# Editing a nanobody against a halobacterial DUF1330 protein

The target is a DUF1330 domain-containing protein from Halobacteria.

Target sequence: MTNEPNPDSIVRRKLLKAGAVIAGALGMLPSATASGRENETQTNETTQSEPAQSQKGYVIAVDGITDRDRFMNEYFPVAAETTVAHDGEALVISFDPTVLDGEWGHDLTVALEFPSVRAAKEWYADDALQEVREIRHETTAYSNLIVTSQYSPEDRA

Starting nanobody, numbered sequentially along the chain: QVQLVESGGGLVQAGGSLRLSCAASRSDVFLVTMGWYRQAPGKQRELVADIRMSGSTNYADSVKGRFTIARDNAKNTAYLQMNSLKPEDTAVYYCNAVLLFRRNSELWGQGTQVTVSS

In silico complex, binder last:
Amino acid sequence: MTNEPNPDSIVRRKLLKAGAVIAGALGMLPSATASGRENETQTNETTQSEPAQSQKGYVIAVDGITDRDRFMNEYFPVAAETTVAHDGEALVISFDPTVLDGEWGHDLTVALEFPSVRAAKEWYADDALQEVREIRHETTAYSNLIVTSQYSPEDRA
Amino acid sequence: QVQLVESGGGLVQAGGSLRLSCAASRSDVFLVTMGWYRQAPGKQRELVADIRMSGSTNYADSVKGRFTIARDNAKNTAYLQMNSLKPEDTAVYYCNAVLLFRRNSELWGQGTQVTVSS
Repeated sequence: MTNEPNPDSIVRRKLLKAGAVIAGALGMLPSATASGRENETQTNETTQSEPAQSQKGYVIAVDGITDRDRFMNEYFPVAAETTVAHDGEALVISFDPTVLDGEWGHDLTVALEFPSVRAAKEWYADDALQEVREIRHETTAYSNLIVTSQYSPEDRA
Repeated sequence: QVQLVESGGGLVQAGGSLRLSCAASRSDVFLVTMGWYRQAPGKQRELVADIRMSGSTNYADSVKGRFTIARDNAKNTAYLQMNSLKPEDTAVYYCNAVLLFRRNSELWGQGTQVTVSS
């Protein structure tokens, strides 16, 4: 039997509540009361047709991983949890992309989509994510992240 | 396309123990949160415990100290160890997970009956 999710349950699940309980967990996540609001606001304004608020923010990251076990067990979980907490979505998580031309020697290639560049910046500034920043640096020879805006030529003033 | 496969329920005497398991059908996905909810007849579904990919856990007050949740991220599998079971723990237990993916990221298992007899 298929149960439709209770609307209250969906909202509560998007608000990740957590206490770090594994003292040896190398990448503990503090309680995240993320107010990921799935905007059900009945804003139906037809005249708002062009605002920069429709531009997504994209985080593009590449990593040269030197300690895959610590990276995947201590850093990656926090990055994934905080991405969801800030309404981000993973578009690409690739350890083995096909090279079509030139060279692409990165161990991990990531693309994330956020509701805006501001949301992506708030994600990167998240206290839990910053707490594992040193782990990310210790487990990689390089770890490069950028954020940029959605290409939206129709939305330009 | 990603499914949660549950096992481990059954009938047990009060004071006994059971271990529930919940495994994702694919290992190439990332589950940000895994956990269990339970629903007794005539009652609302309630959170029992969940565990984030980082290992952080959350427990309902009614099960703290008796239940332990753990996960194996490499196998996309979670386990709920239920000790010191009481008749009040009788319910259908549903595995739940949040997938790191665009839209419709929540998954539910089929439910596993746990019955604790006096």

Every structure and outcome here is computed, with designs judged on their predicted interfaces and nothing measured.

## F30->N and R52->K

What happens when the nanobody takes F30->N in CDR1 and R52->K in CDR2? The calculation strongly disfavors the design, so the starting sequence remains the running best.

F30 normally rests against the target's F76 and I93, and R52 against its E81. The edited nanobody cannot be placed reliably, so its contacts are unknown. Lysine keeps the positive charge, while asparagine replaces a ring with a small polar group. Lost hydrophobic contact is a plausible cause, though neither edit is tested alone.

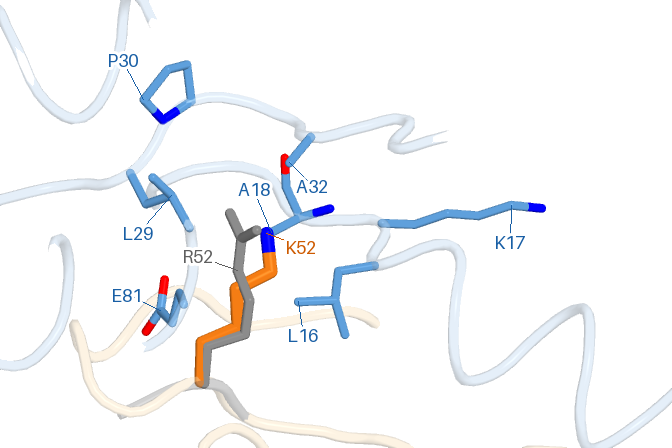
R52->K is laid onto the earlier pose with target L16, K17, A18 and E81, the old side chain in gray, the new in orange and the target's residues in blue. Only one of the repeated predictions is pictured each time, with dashes for its possible hydrogen bonds; the text counts only contacts that most of the models share.

## S54->P, F101->L and R102->Q

How does S54->P in CDR2 fare alongside F101->L and R102->Q in CDR3? This design is heavily disfavored, and its edits are dropped.

Again no dependable binding arrangement emerges. In the running best, S54 hydrogen-bonds to target E81 through backbone and side chain, R102 forms a salt bridge with target E89, and F101 only grazes E89. Proline has neither a backbone NH nor a hydroxyl, and glutamine has no charge, so either could weaken the hold on these glutamates.

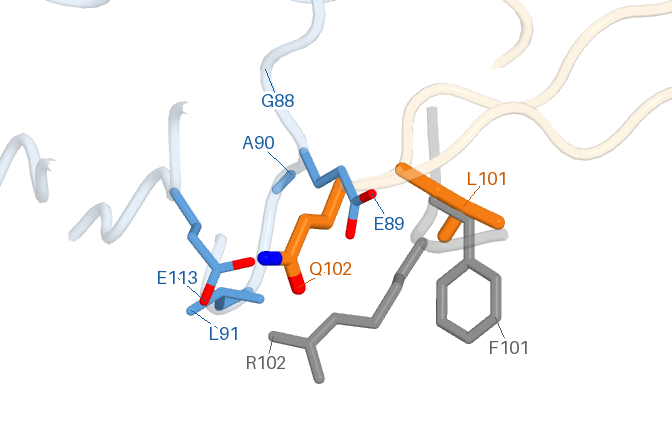
R102->Q and F101->L are laid onto the earlier pose with target E89, A90 and L91.

## S54->D, S56->T and L100->N

Does the calculation favor S54->D and S56->T in CDR2 with L100->N in CDR3? It disfavors them by a wide margin, and the running best stands.

The nanobody adopts a different pose. D54 touches target V11 and E81, but sets a negative charge beside E81 where serine offered hydrogen bonds. L100 had nestled against target A80 and A90, whereas polar N100 only skims E89 and A90. T56 gains a hydrogen bond to target D8, apparently too little to compensate.

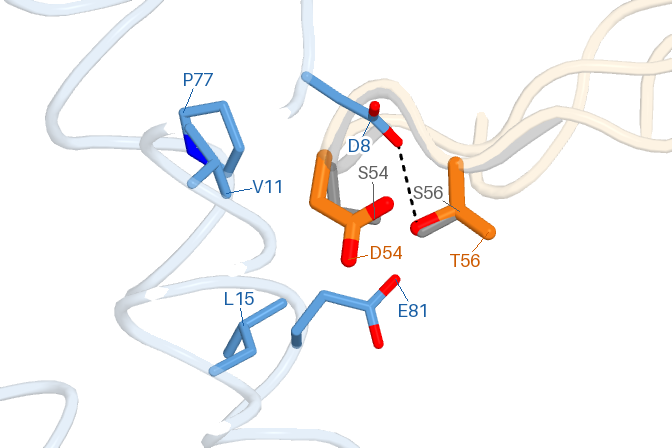
S54->D and S56->T appear with target D8, V11 and E81, the old binder laid onto the new pose.

## R52->N and F101->L

What comes of pairing R52->N with F101->L? The calculation has no real preference, so the running best is kept.

N52 lies against target E81 as arginine did, and L101 stays at the fringe, near target E89 and A90. With a shift in pose, the nanobody's L100 also reaches target T83. Neither the charge at 52 nor the ring at 101 seems essential.

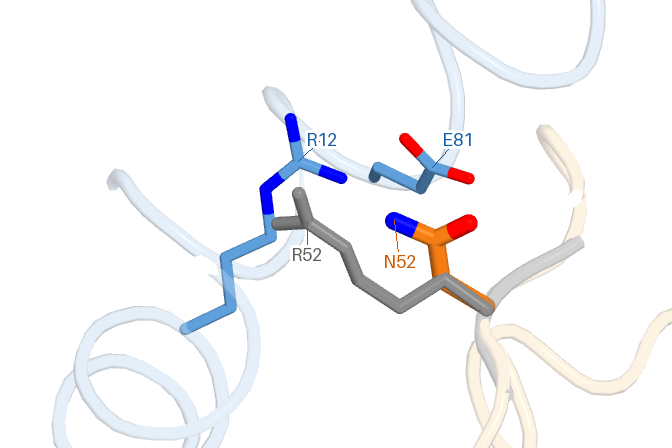
R52->N appears with target R12 and E81, the old binder laid onto the new pose.

## M53->A, S54->Y and E106->Q

How about M53->A and S54->Y in CDR2, with E106->Q in CDR3? The design is sharply disfavored and set aside.

The prediction finds no trustworthy placement. M53 had covered the target's helical F76, P77 and A80 while its backbone bonded to E81. Alanine is too short to cover that patch, and tyrosine may be too bulky to take over serine's bonding to E81. E106 had only brushed target I10, making the CDR2 edits the likelier culprits.

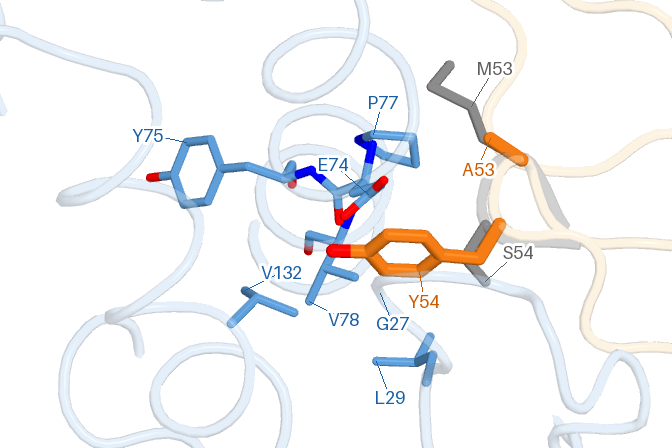
S54->Y and M53->A are laid onto the earlier pose with target Y75, P77 and V78.

## D50->T, G55->T and N58->H

What do D50->T, G55->T and N58->H do to CDR2? They are neither favored nor disfavored, and are not carried forward.

None of these positions holds a lasting contact with the target before or after the edits. The pose moves somewhat, but side chains that stay clear of the interface probably have little to gain or lose.

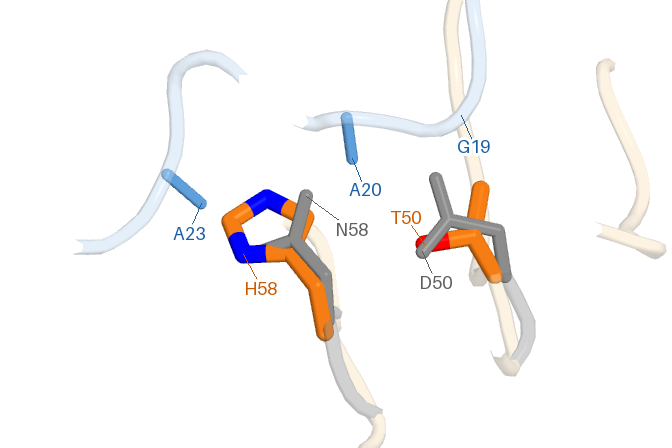
N58->H and D50->T appear with target G19, A20 and A23, the old binder laid onto the new pose.

## R52->L and S56->F

What if CDR2 receives R52->L and S56->F? The calculation favors this design, which becomes the running best.

As the pose adjusts, L52 keeps arginine's contact with target E81 and adds V11 and L15, in a helix near the target's N-terminus. Leucine suits these nonpolar neighbors. F56, like the serine before it, makes no consistent contact here. That points toward L52, although the pair is not separated.

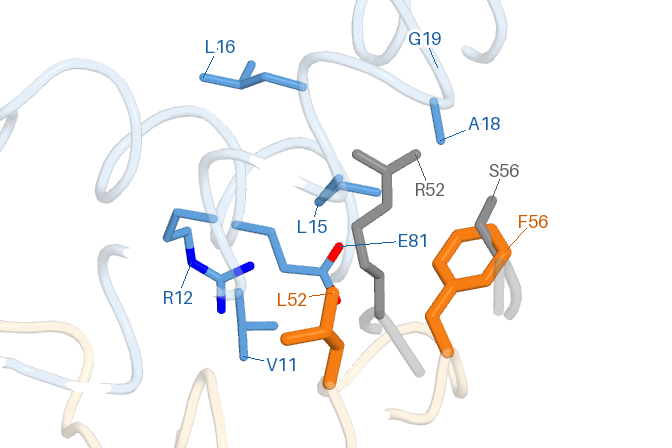
R52->L and S56->F are shown with target V11, L15 and E81.

## L52->S, F56->Y and R102->L

Where do L52->S, F56->Y and R102->L leave the new running best? The result is disfavored, so L52, F56 and R102 stay.

S52 hydrogen-bonds to target E81 but gives up V11 and L15. L102 only skirts target E89, A90 and L91, where arginine lay firmly against E89, and Y56 just reaches target I10. The nanobody's M53 also trades side-chain contact with target A80 for E81. The new bond seems not to repay the lost packing.

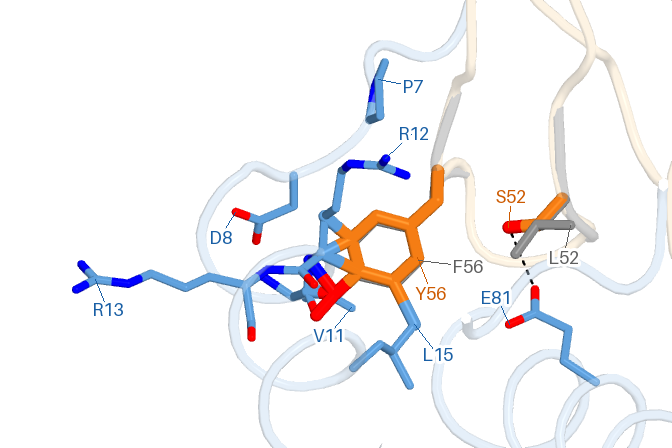
F56->Y and L52->S appear with target V11, L15 and E81, the old binder laid onto the new pose.

## F30->Y, F101->H and N104->G

How does the calculation treat F30->Y in CDR1 with F101->H and N104->G in CDR3? It favors them, and all three enter the running best.

The edited residues change little locally. Y30 keeps a ring against target F76 and I93, H101 remains marginal near E89 and A90, and G104 comes lightly against P7, D8 and V84, where asparagine had no stable partner.

More happens around them. The nanobody's L100 gains a backbone-to-backbone hydrogen bond with A90 in a target strand, and R103 replaces R102 against E89. Flexible glycine may help CDR3 settle there, but no edit can be credited alone.

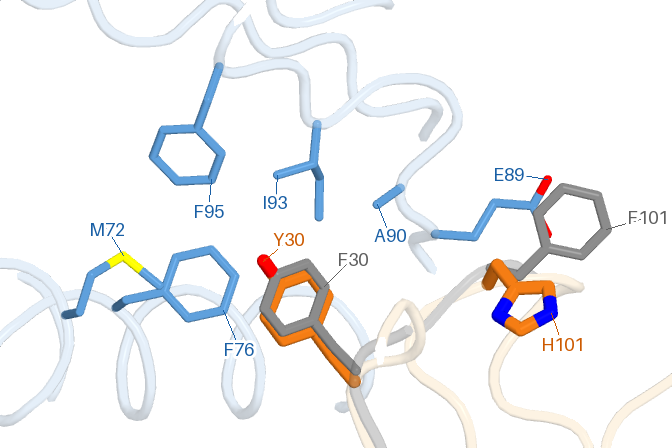
F30->Y and F101->H are shown with target F76, E89, A90 and I93.

## L52->P and G104->W

What follows from L52->P in CDR2 and G104->W in CDR3? The design is strongly disfavored, leaving the running best unchanged.

P52 retains target E81 but loses L15, while W104 leans on target A18 and V84. Elsewhere, M53 slips off target A80 and L100 loses its backbone bond to A90. Both edits restrict backbone freedom and may distort their loops. Even the end of a like-charge encounter between the nanobody's R103 and target K56 does not rescue the design.

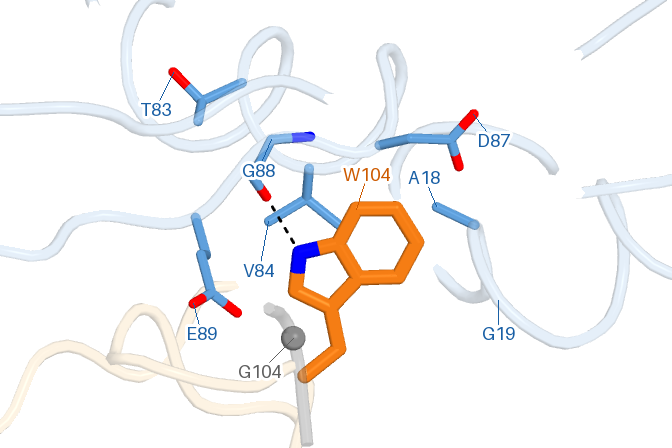
G104->W is shown with target A18, V84 and E89.

## Y30->F, L52->K and F56->S

Is anything gained by combining Y30->F, L52->K and F56->S? No, the calculation disfavors the combination, and it is discarded.

F30 still meets target F76 and I93, but K52 keeps only E81 and loses L15. In the running best, F56 has come to lie against target K17, A18 and V21, which S56 abandons. R102 regains its salt bridge to target E89, while R103 draws back from E89 and L100 loses its bond to A90. These scattered losses appear to outweigh the salt bridge.

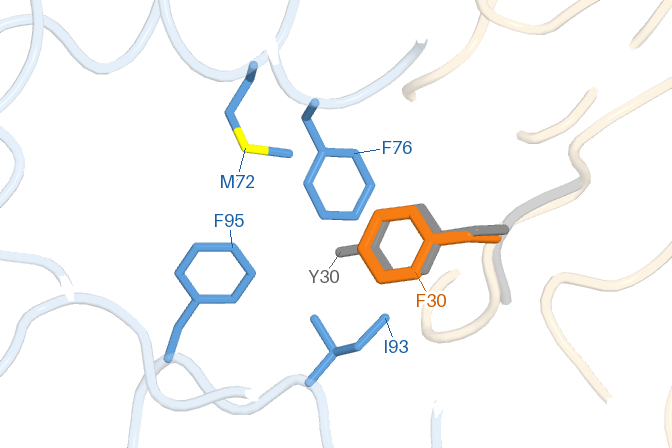
Y30->F is shown with target M72, F76, I93 and F95.

## Y30->F, S54->G and R103->Y

How does Y30->F do in the company of S54->G and R103->Y? This design is disfavored and is not kept.

F30 extends its contacts to target M72 and F95. However, G54 keeps only the backbone bond to target E81, and Y103 merely grazes target I10, surrendering arginine's packing and backbone bond at E89. The nanobody's V32 leaves target E81 and V84, and L52 leaves E81 while gaining A18. Further new contacts, from T33 to target K14 and N73 to target M72, seemingly cannot offset the looser grip on the glutamates.

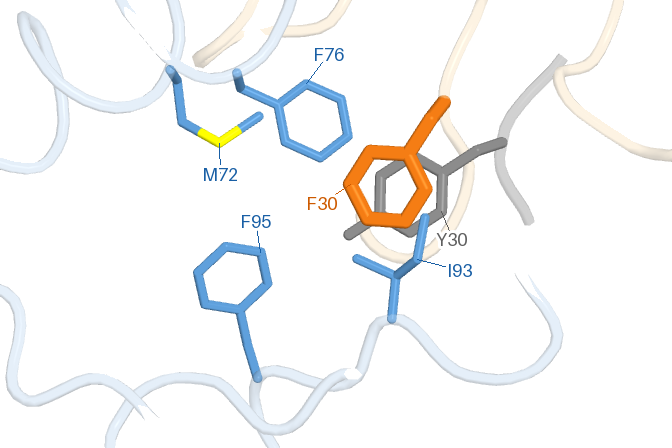
Y30->F is drawn among target M72, F76, I93 and F95.

## S54->N and L100->F

What is the effect of S54->N in CDR2 with L100->F in CDR3? The calculation heavily disfavors the pair, so S54 and L100 remain.

N54 preserves the hydrogen bonding to target E81. F100 keeps leucine's partners A80, T83 and A90 and adds F76, V84 and I93, while R102 reaches target L91. Yet the backbone bond to A90 disappears. The ring may prop CDR3 away from the strand, though the contacts do not explain so large a drop. Touching more of the target is no guarantee of a better design.

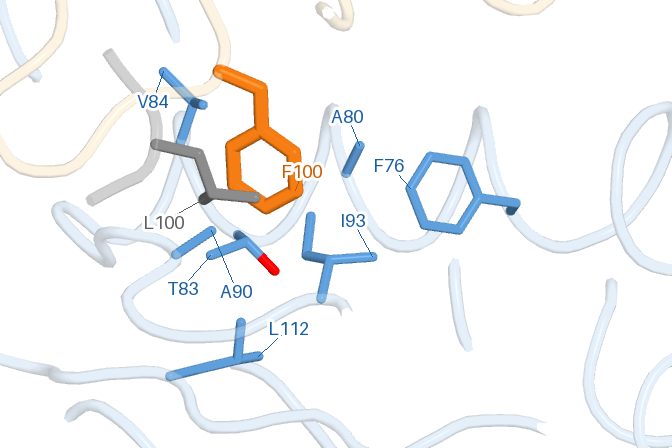
L100->F is shown with target F76, A80, T83, V84, A90 and I93.

## L52->R, F56->S and H101->F

What if L52->R, F56->S and H101->F restore three starting residues? The reversion is disfavored, and the running best holds.

R52 contacts target E81 without reaching L15, S56 loses phenylalanine's hold on target K17, A18 and V21, and F101 is as peripheral as histidine. Reduced nonpolar contact from CDR2 is a reasonable explanation, shared between positions 52 and 56.

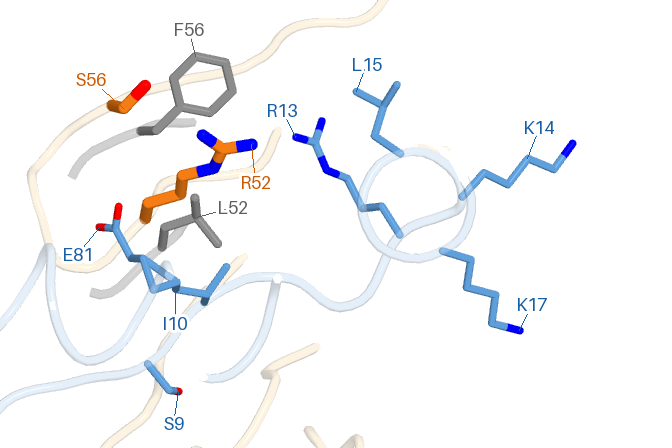
L52->R and F56->S are shown with target L15, K17 and E81.

## T33->K, F56->S and R102->N

How do T33->K in CDR1, F56->S in CDR2 and R102->N in CDR3 work together? They are favored by the calculation and join the running best.

In a shifted pose, S56 gives up target K17, A18 and V21 but sits against D8 and hydrogen-bonds to R12 through backbone and side chain. K33 brushes target L16 instead of V11 and K14. N102 keeps the backbone bond to target E89, although R103 no longer packs there.

The earlier F56->S designs also put a positive charge at 52, and their serine found no partner. Its value therefore seems to depend on the surrounding residues.

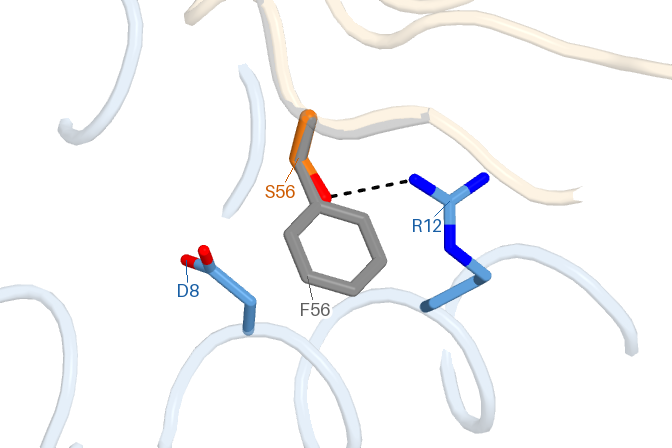
F56->S appears with target D8 and R12, the old binder laid onto the new pose.

## What the target wants from a binder

This last design is the best overall, strongly favored over the start and with a confidently predicted interface. It carries F30->Y, T33->K, R52->L, F101->H, R102->N and N104->G, with position 56 back to serine.

Final sequence: QVQLVESGGGLVQAGGSLRLSCAASRSDVYLVKMGWYRQAPGKQRELVADILMSGSTNYADSVKGRFTIARDNAKNTAYLQMNSLKPEDTAVYYCNAVLLHNRGSELWGQGTQVTVSS

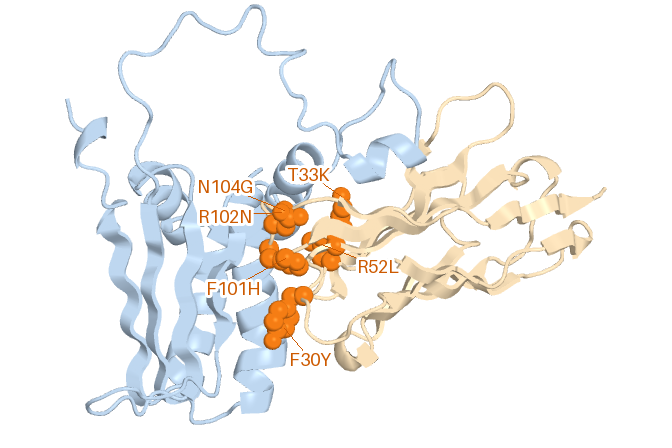
The whole final complex shows the target in pale blue, the binder in pale orange and side chains that differ from the start as orange spheres.

The predictions favor nonpolar cover for the target surface around F76, A80 and I93. The nanobody supplies an aromatic ring at 30 against F76 and I93, V32 against A80, E81 and V84, and M53 over F76, P77 and A80. Leucine is preferred at 100, where it fits against A80, T83 and A90 and bonds to A90's backbone.

Around the target's charged residues, the predictions mostly favor hydrogen bonds. The nanobody's S54 and the backbone of M53 hold E81, while the backbones of N102 and R103 hold E89, so a salt bridge there appears dispensable. Target R12 is surrounded by the nanobody's L52, S56, N58 and D50, the last forming a salt bridge. Positions 50 and 58 were idle early on, so a position's role can change with the pose.

Position 101 appears tolerant, and the favored glycine at 104 may give CDR3 room to settle. The predictions advise against replacing S54 or L52, shortening M53, putting asparagine at 30 or 100, and adding large rings at 100 or 104. Because these edits all came in combinations, each warning remains an inference.